Engineer: The target is a zinc finger domain-containing protein from Streptomyces, possibly one domain of a longer chain. What are we starting from?

Analyst: Two sequences, each numbered straight along the chain as shown.

Target: MTSRAQLRLPQIEMRCSWCQASPGDPCTNQRGNRARRTDTHTARRDLWVIATTACPDCQAPAGTGCSAANGLPLTGVHPQREKSAADEHARAVEESSRNVQGRAERPR

Starting nanobody: QVQLAESGGGLVQPGGSLRLSCSASGGFLFINSMGWYRQAPGKQRELVASIDMDDDSNTNYADSVKGRFTISRDNVEKRVYLEMNNLKPEDTAVYYCNARRFGVDYWGQGTQVTVSS

Folding the sequences together gives this model.
């Protein structure tokens, strides 16, 4: 069972390109016999950032990786793209919390 | 964010059939799963069926609907359907489309399904 801390990491819903962990499962070492309990591989986080938002620095659209200033692919993502993804996720979580009617909670 | 639109509800006799449809919009291309929940008066919202929006397309069904209901998605992968056959009075509820994206659930406004003679 995934811990509640891992359930709050949005990138857990991506397949990890480094360790091949399935959506919803924690990242592991490459042998698959030791799970990461509180974080994920950076590659998994970067995939989530890319899937979530466009980059304000290099204008890469959502779904497309960042480009460096020389036009070549950037390793990772620009910091402002990461911030934009985090802000969008936080807003989505906040809006979801305000819409309590019709959720799996007991209605009034 | 993700906006969901349901259609296909209505009044049917026991043993009848309905097909619910739901489309997702809002400019997002990635959704982890979509599905249907239902809520009858005085009861908690419960899962009816879900389908993963990845290449594996894994499905889940509530035990009470297995063999009678089928969830599917169309070729565009932004729309899901619930085929409801052999409907019973206990299937009467408001049916809500659900989409899950990066751990956040989004809900439609709901469509009423009433099974009564």
């Amino acid at each position: 069972m995934t811990s509640r801390a891992q359930l709050r990491l949005p990138q857990i819903e991506m397949r990890c390109s480094w360790c091949q962990a399935s959506p919803g499962d924690p990242c592991t070492n490459q042998r698959g016999n030791r799970a990461r309990r509180t974080d994920t591989h950076t590659a998994r986080r970067d995939l989530w950032v890319i899937a979530t938002t466009a980059c304000p620095d290099c204008q890469a659209p959502a779904g497309t990786g960042c480009s460096a200033a020389n036009g070549l692919p950037l390793t990772g993502v620009h910091p402002q793209r990461e911030k934009s993804a985090a802000d969008e996720h936080a807003r989505a979580v906040e809006e979801s919390s305000r819409n309590v009617q019709g959720r799996a909670e007991r209605p009034r | 964010q993700v906006q969901l639109a349901e259609s296909g509800g209505g009044l049917v006799q026991p043993g009848g059939s309905l097909r619910l449809s739901c489309s997702a919009s809002g400019g997002f291309l990635f959704i982890n799963s979509m599905g249907w929940y239902r809520q009858a008066p005085g009861k908690q919202r419960e899962l009816v069926a879900s389908i993963d929006m990845d290449d594996d397309s894994n499905t889940n069904y509530a035990d009470s609907v297995k063999g009678r209901f089928t969830i599917s998605r169309d070729n565009v992968e932004k729309r899901v359907y619930l085929e409801m056959n052999n409907l019973k009075p206990e299937d009467t509820a408001v049916y809500y489309c659900n989409a899950r994206r990066f751990g956040v659930d989004y809900w439609g406004q709901g469509t009423q399904v009433t099974v009564s003679s």

Structures and outcomes alike are computed here; nothing has been measured. In the starting model, the nanobody's third loop, CDR3, carries much of the contact. Its F102 lies against the target's P10, M14 and W48, and its V104 rests on the target's A92 and V93. In CDR1, F30 touches the target's M14, while the N32 side chain hydrogen-bonds to the backbone of the target's E13. From the framework, R45 reaches the target's G102 and R103.

Engineer: The first step changes two CDR3 residues, R100H + F102N. Explain how that changes binding to the target.

Analyst: It is predicted to erode binding badly, so the parent sequence stays. Before the swaps, R100 only grazes the target's E13, while F102 covers P10, M14 and W48. Afterwards the model finds no reliable placement for either new side chain. Asparagine is small and polar, so it probably can't replace phenylalanine's greasy aromatic surface, though the pair doesn't separate the two effects.

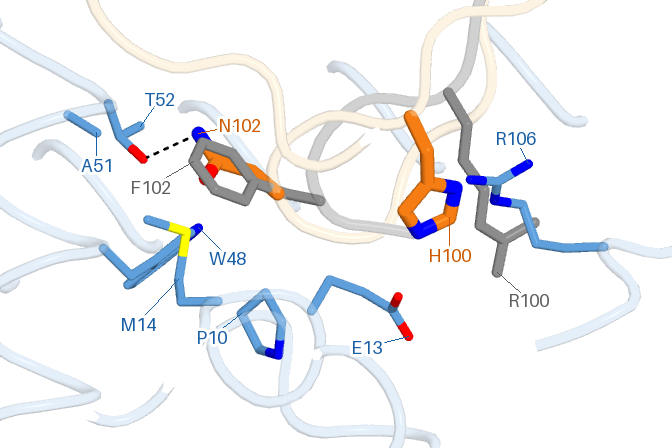
R100H + F102N, with the old side chains in gray, the new ones in orange and target residues, including P10, E13, M14 and W48, in blue. The close-ups each come from a single predicted structure, whose polar contacts are dashed; only those that persist from model to model count as bonds in the text.

Engineer: Now F102Y alone, which keeps the ring and adds a hydroxyl. Assuming it were built, would it beat the parent sequence at binding the target?

Analyst: Probably not; it is predicted to fall far short, and the parent sequence stays. F102 sits against the target's P10, M14 and W48, but Y102 gets no dependable pose, so there are no new contacts to read. A likely reason is that the polar hydroxyl is poorly suited to such a greasy patch. This swap is alone, so the loss belongs to it.

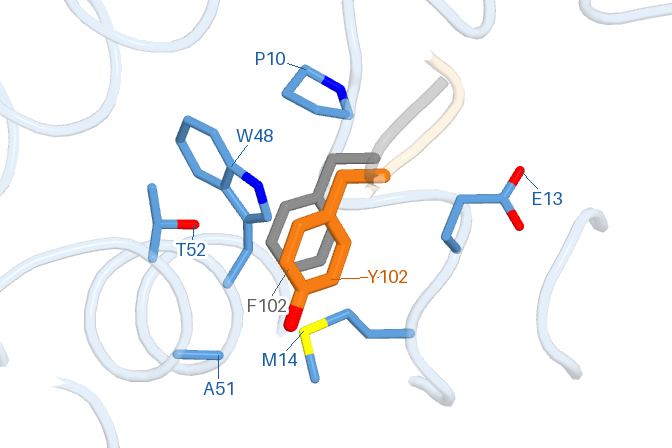
F102Y, drawn with the target's P10, E13, M14, W48, A51 and T52.

Engineer: Next is R101F + F102Y, changing the neighbor too. Does this variant bind the target less well than the parent sequence?

Analyst: Yes, much less well, by prediction, and it is not carried forward. R101 has only light contact with the target's A51, T52 and E88, and F102 has its usual greasy partners. Neither replacement is placed with confidence. F101 also gives up a positive charge near the acidic E88, which may hurt, but F102Y already fails alone, so R101F can't be judged here.

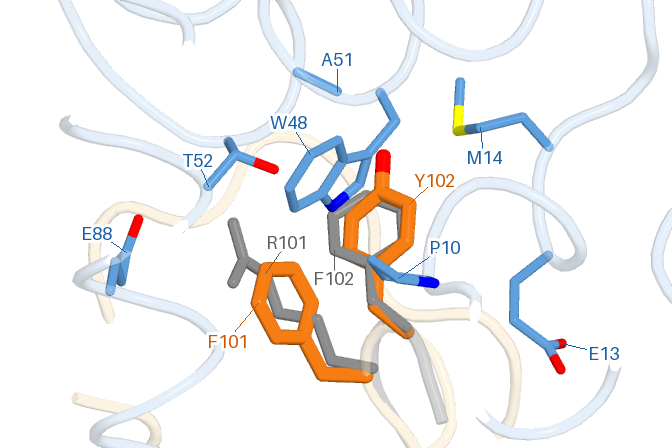
R101F + F102Y, laid onto the earlier design's pose, near the target's P10, M14, W48 and E88.

Engineer: What about R101Y + F102L, with the aromatic ring now at 101? Does it make this a weaker binder of the target?

Analyst: Yes, a much weaker one in the predictions, so the parent sequence is unchanged. R101 again starts with slight contact at A51, T52 and E88, and F102 with P10, M14 and W48 of the target. Neither Y101 nor L102 settles into a trustworthy position. Leucine is greasy but not aromatic, so it may cover that patch less well, though the two swaps remain entangled.

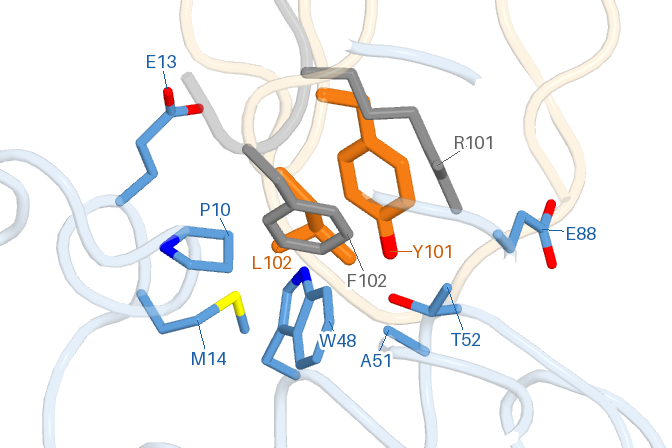
R101Y + F102L, with the target's P10, M14, W48, A51 and E88 among the residues drawn.

Engineer: The next step joins D55E in CDR2 to G103L in CDR3. Is this a worse binder of the target than the parent sequence?

Analyst: No, it is predicted to bind better, and both swaps are carried forward. G103 merely brushes the target's E13. L103 rests against R8, P10, I12 and E13, and its backbone hydrogen-bonds to E13. Position 55 has no steady target contact before or after. Nearby, the binder's Q1 now meets A92, and R100 lies against E13. The gain plausibly comes from leucine's greasy bulk where glycine had no side chain, but the pair wasn't split.

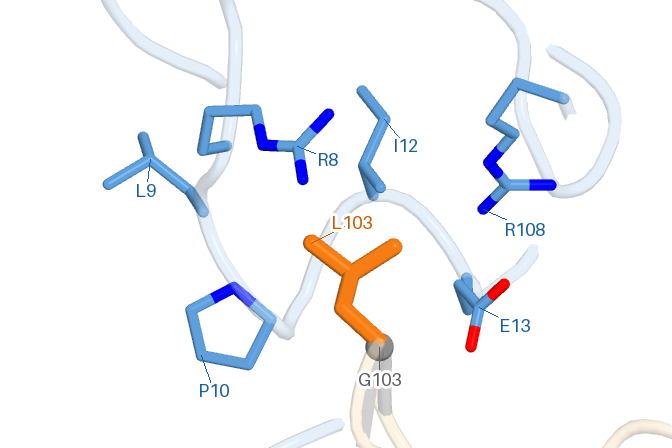
G103L, with the target's R8, P10, I12 and E13 among the residues drawn.

Engineer: Then V104H, further along CDR3. Characterise its effect on binding to the target.

Analyst: Unfavourable: binding is predicted to suffer heavily, and the parent sequence stays. V104 nestles against the target's A92 and V93, two small greasy residues. H104 has no reliable pose, so its contacts can't be compared. Histidine is larger and more polar than valine, which probably suits that spot less.

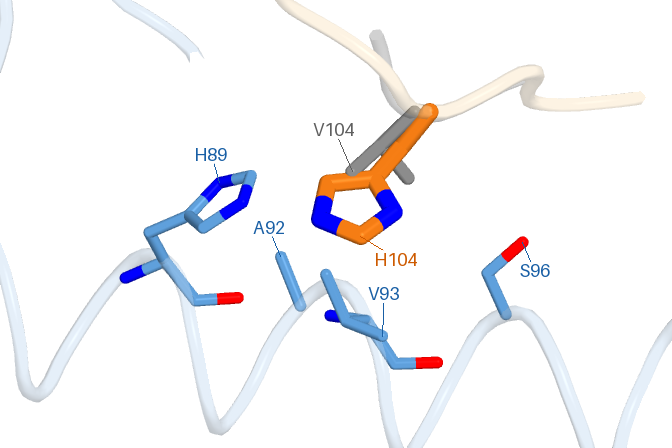
V104H, laid onto the earlier design's pose, with the target's H89, A92, V93 and S96.

Engineer: F28S + D105N touches CDR1 and the far part of CDR3. Explain how it changes binding to the target.

Analyst: It is predicted to boost binding, and both swaps join the parent sequence. F28 only grazes the target's E88, whereas the S28 side chain hydrogen-bonds to the backbone of A51. D105 gives up a salt bridge with the target's R106 and a backbone hydrogen bond to S96; N105 just skims S96. Elsewhere, the binder's R100 gains a salt bridge with E13. The new polar contacts may outweigh the lost ones, but the contacts don't show which swap helps.

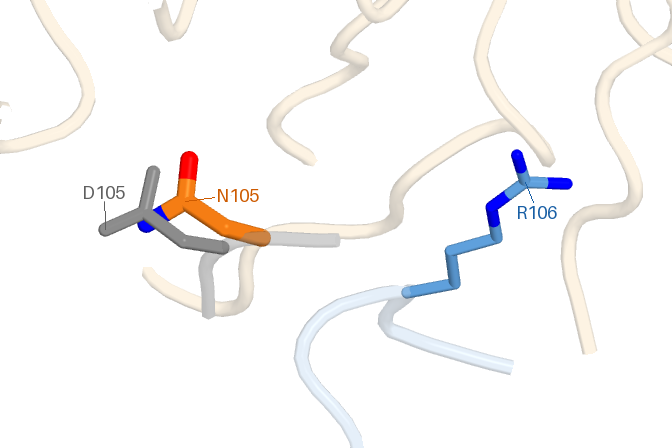
D105N, drawn with the target's R106.

Engineer: Now a single CDR2 swap, D54Y. Assuming it were built, would it beat the parent sequence at binding the target?

Analyst: Most likely, yes; the model predicts better binding, and Y54 is carried forward. D54 has no steady partner on the target. Y54 lies over M14 and P23, and its side chain hydrogen-bonds to the backbone of R15. Its neighbor E55 now forms a salt bridge with R15. Tyrosine offers both a ring and a polar group, which seems to suit this mixed surface.

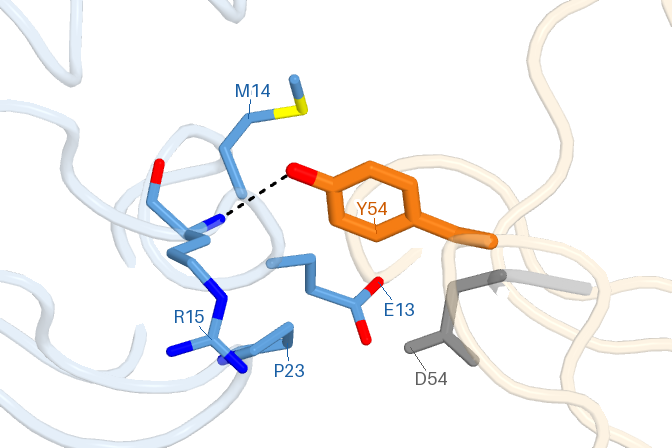
D54Y, with the target's E13, M14, R15 and P23.

Engineer: L29E + N32L comes next, both in CDR1. Does this variant bind the target less well than the parent sequence?

Analyst: Yes, far less well, by prediction, so neither swap is kept. L32 still touches the target's E13 but can't make N32's side-chain hydrogen bond to its backbone. Position 29 has no steady contact either way. The binder's Y54 and R101 also lose hydrogen bonds, to the backbones of R15 and T52. Losing polar pairing at E13 is a plausible cause, though L29E could contribute.

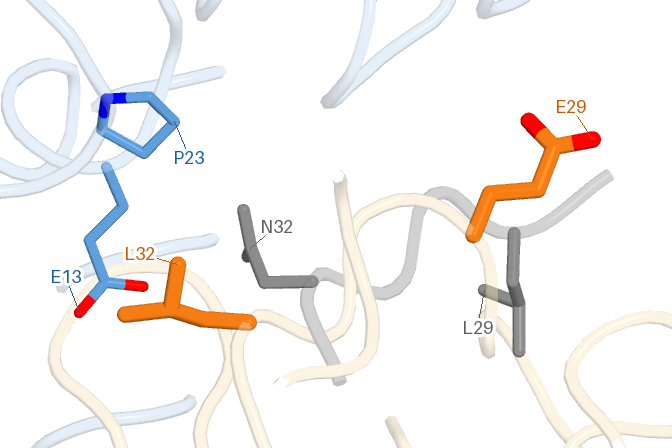
L29E + N32L, with the target's E13 and P23.

Engineer: E55D + L103I makes two conservative changes. Does it make this a weaker binder of the target?

Analyst: Yes, a much weaker one as modelled, and the parent sequence holds. E55 has its salt bridge with the target's R15, and L103 sits among R8, P10, I12 and E13. Neither D55 nor I103 is placed confidently. Both swaps keep the general chemistry, so the contacts don't explain so large a drop, nor say which swap causes it.

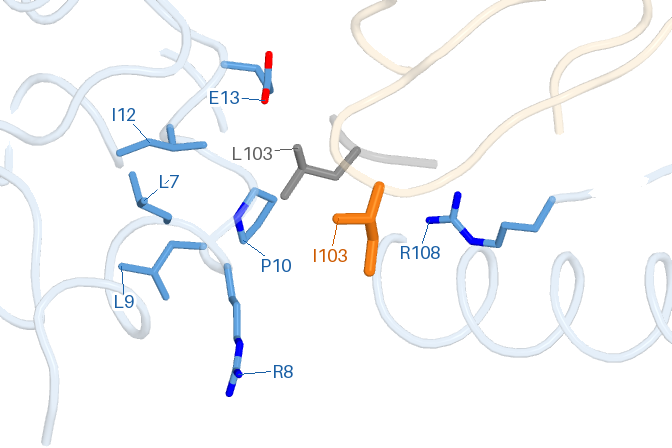
L103I, with the target's R8, P10, I12 and E13 among the residues drawn.

Engineer: With E55W + N105H, two larger side chains arrive. Is this a worse binder of the target than the parent sequence?

Analyst: Yes, it is predicted to bind much worse, and neither swap is kept. W55 gathers contacts of its own, with M14, R15 and P23, plus a side-chain hydrogen bond to the backbone of E13. But it loses E55's salt bridge with R15, and Y54 loses its contacts with M14, P23 and R15. H105 moves from grazing S96 to touching P107. Bulky tryptophan may be displacing its useful neighbor, though N105H is in the mix.

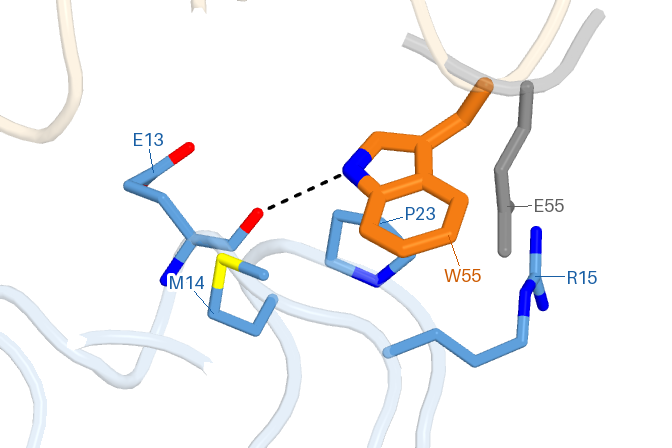
E55W, with the target's E13, M14, R15 and P23.

Engineer: E55D returns, this time with L103G. Characterise the effect on binding to the target.

Analyst: Unfavourable: predicted binding drops sharply, and the parent sequence remains. D55 keeps the salt bridge with the target's R15 but not the wider contact. G103 keeps the backbone hydrogen bond to E13 but loses the side-chain contacts with R8, P10, I12 and E13. The binder's R100 also comes away from E13. Missing greasy bulk at 103 is the likelier culprit, but E55D isn't cleared.

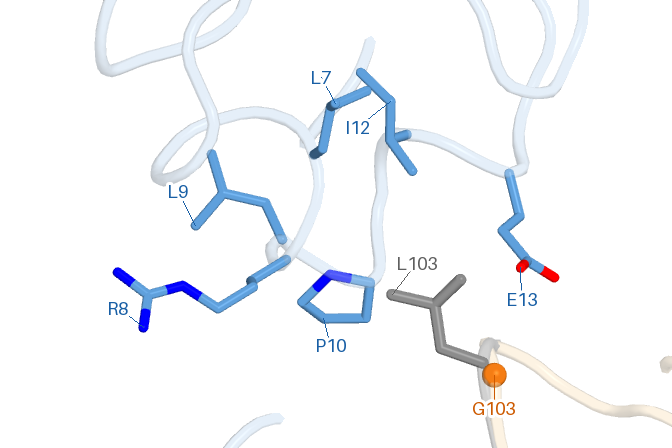
L103G, with the target's L7, R8, L9, P10, I12 and E13.

Engineer: L103R + Y106I puts a long, charged side chain at 103. Explain how it changes binding to the target.

Analyst: It is predicted to erode binding, and the parent sequence stays. R103 hydrogen-bonds through its side chain to the backbones of L7 and R8, but loses contact with P10 and I12. The binder's F102 also loses its backbone hydrogen bond to E13. At 106, tyrosine's faint touch on A92 disappears. Added hydrogen bonds apparently don't repay the lost greasy contact, and arginine's charge near the target's R8 may not help.

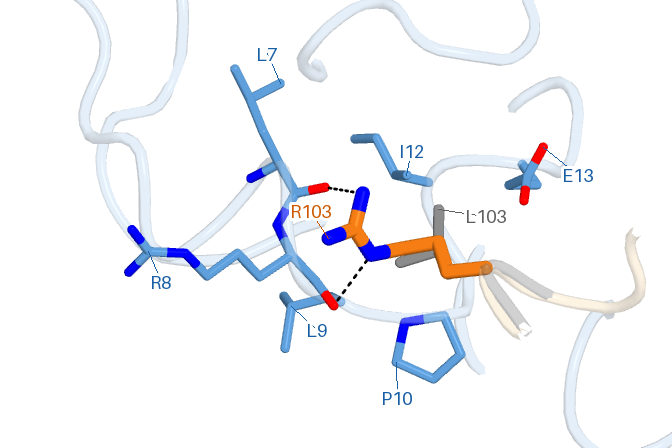
L103R, with the target's L7, R8, L9, P10, I12 and E13.

Engineer: L29E is now tried by itself. Assuming it were built, would it beat the parent sequence at binding the target?

Analyst: Probably not; it is predicted to fall short, so L29 stays. L29 has no steady target contact, and E29 only skims the target's A62. The contacts don't explain the loss. It does show that L29E is unfavorable alone, so it may have added to the earlier failure beside N32L.

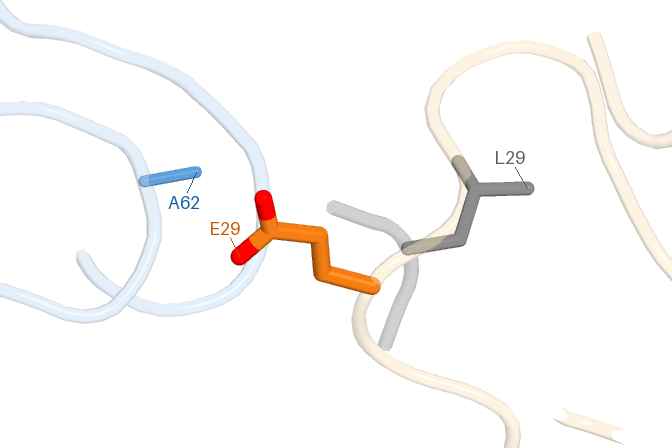
L29E, drawn with the target's A62.

Engineer: F102W + L103K enlarges one side chain and charges the next. Does this variant bind the target less well than the parent sequence?

Analyst: Yes, less well, by prediction, and the parent sequence is retained. W102 keeps P10, M14, W48 and A51 and adds contacts with E13, T52 and H89. K103 hydrogen-bonds to the backbone of L7 but loses R8 and P10. Meanwhile, N32 loses its hydrogen bond to E13's backbone, and R100 no longer lies against E13. More contact at 102 evidently isn't enough; a charged side chain at 103 may be the cost, though the pair can't settle it.

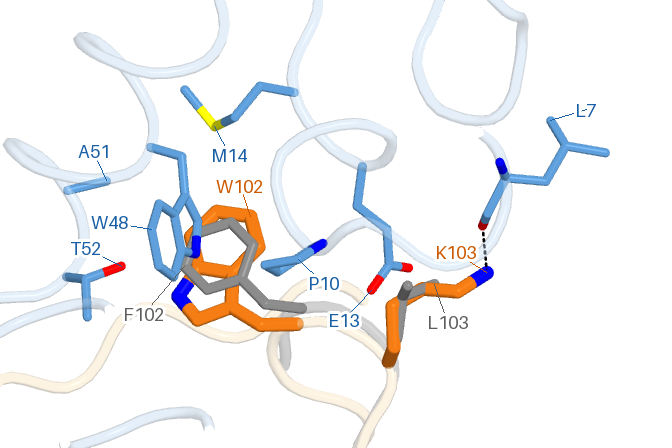
F102W + L103K, with the target's L7, P10, E13, M14 and W48 among the residues drawn.

Engineer: And N32D, a small change in CDR1. Does it make this a weaker binder of the target?

Analyst: Yes, a much weaker one in the predictions, and N32 stays. D32 still touches the target's E13, but the side-chain hydrogen bond to E13's backbone is gone. Two negative charges now sit close together, and their repulsion is the likely reason. R100 also loses its contact with E13, while S28's hydrogen bond to A51's backbone appears.

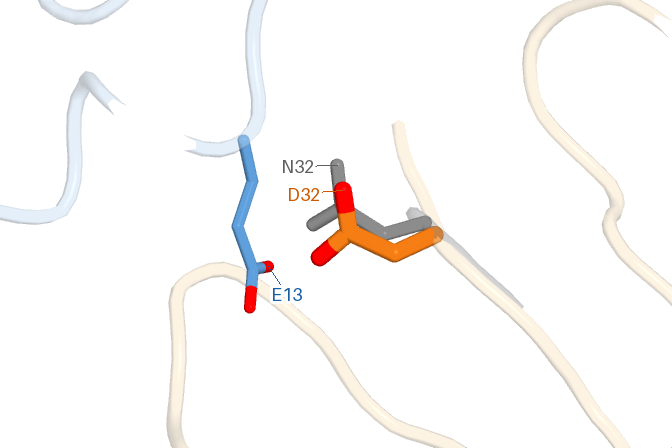
N32D, drawn with the target's E13.

Engineer: Which design stands at the end?

Analyst: The parent sequence from the D54Y step, which carries F28S, D54Y, D55E, G103L and D105N. It is predicted to bind far better than the start, with a confidently modelled interface.

Final nanobody: QVQLAESGGGLVQPGGSLRLSCSASGGSLFINSMGWYRQAPGKQRELVASIDMYEDSNTNYADSVKGRFTISRDNVEKRVYLEMNNLKPEDTAVYYCNARRFLVNYWGQGTQVTVSS

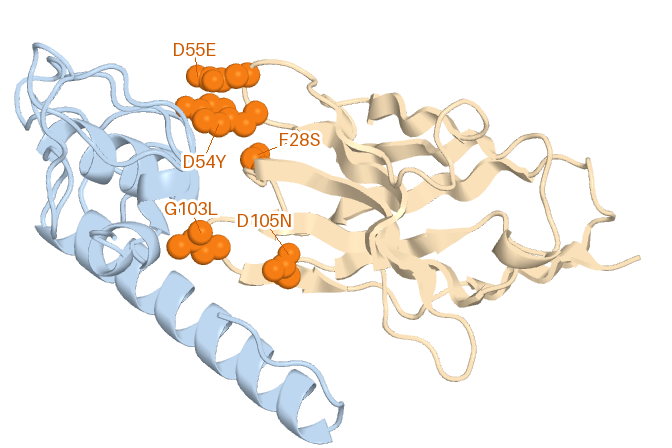
The whole final complex, with the target in pale blue, the binder in pale orange and the side chains that differ from the start as orange spheres.

Engineer: So what does this target want from a binder?

Analyst: The predictions favor a greasy CDR3 core with polar contacts around it. At 102, keep phenylalanine against the target's P10, M14 and W48: tyrosine fails alone, and asparagine, leucine and tryptophan fail in pairs. At 103, leucine suits the patch around P10 and I12; glycine, isoleucine, arginine and lysine all do worse, though always with a partner swap. At 104, a small greasy valine fits A92 and V93, and histidine doesn't.

Around E13, favor a neutral hydrogen-bonding side chain at 32 and a positive one at 100. Avoid a negative charge at 32. In CDR2, tyrosine at 54 is the clearest single gain, and glutamate at 55 pairs with R15; aspartate and tryptophan there appear only in losing pairs. Arginine at 101 can pair with E88, but its replacements were never tested apart from changes at 102. Leave L29 alone, even though its contacts don't say why. The benefit of S28 and N105 is shared and unresolved.

The broader lesson is to judge a swap by what its neighbors keep as well as by what it gains: W55 and W102 both add contacts in variants predicted to bind worse.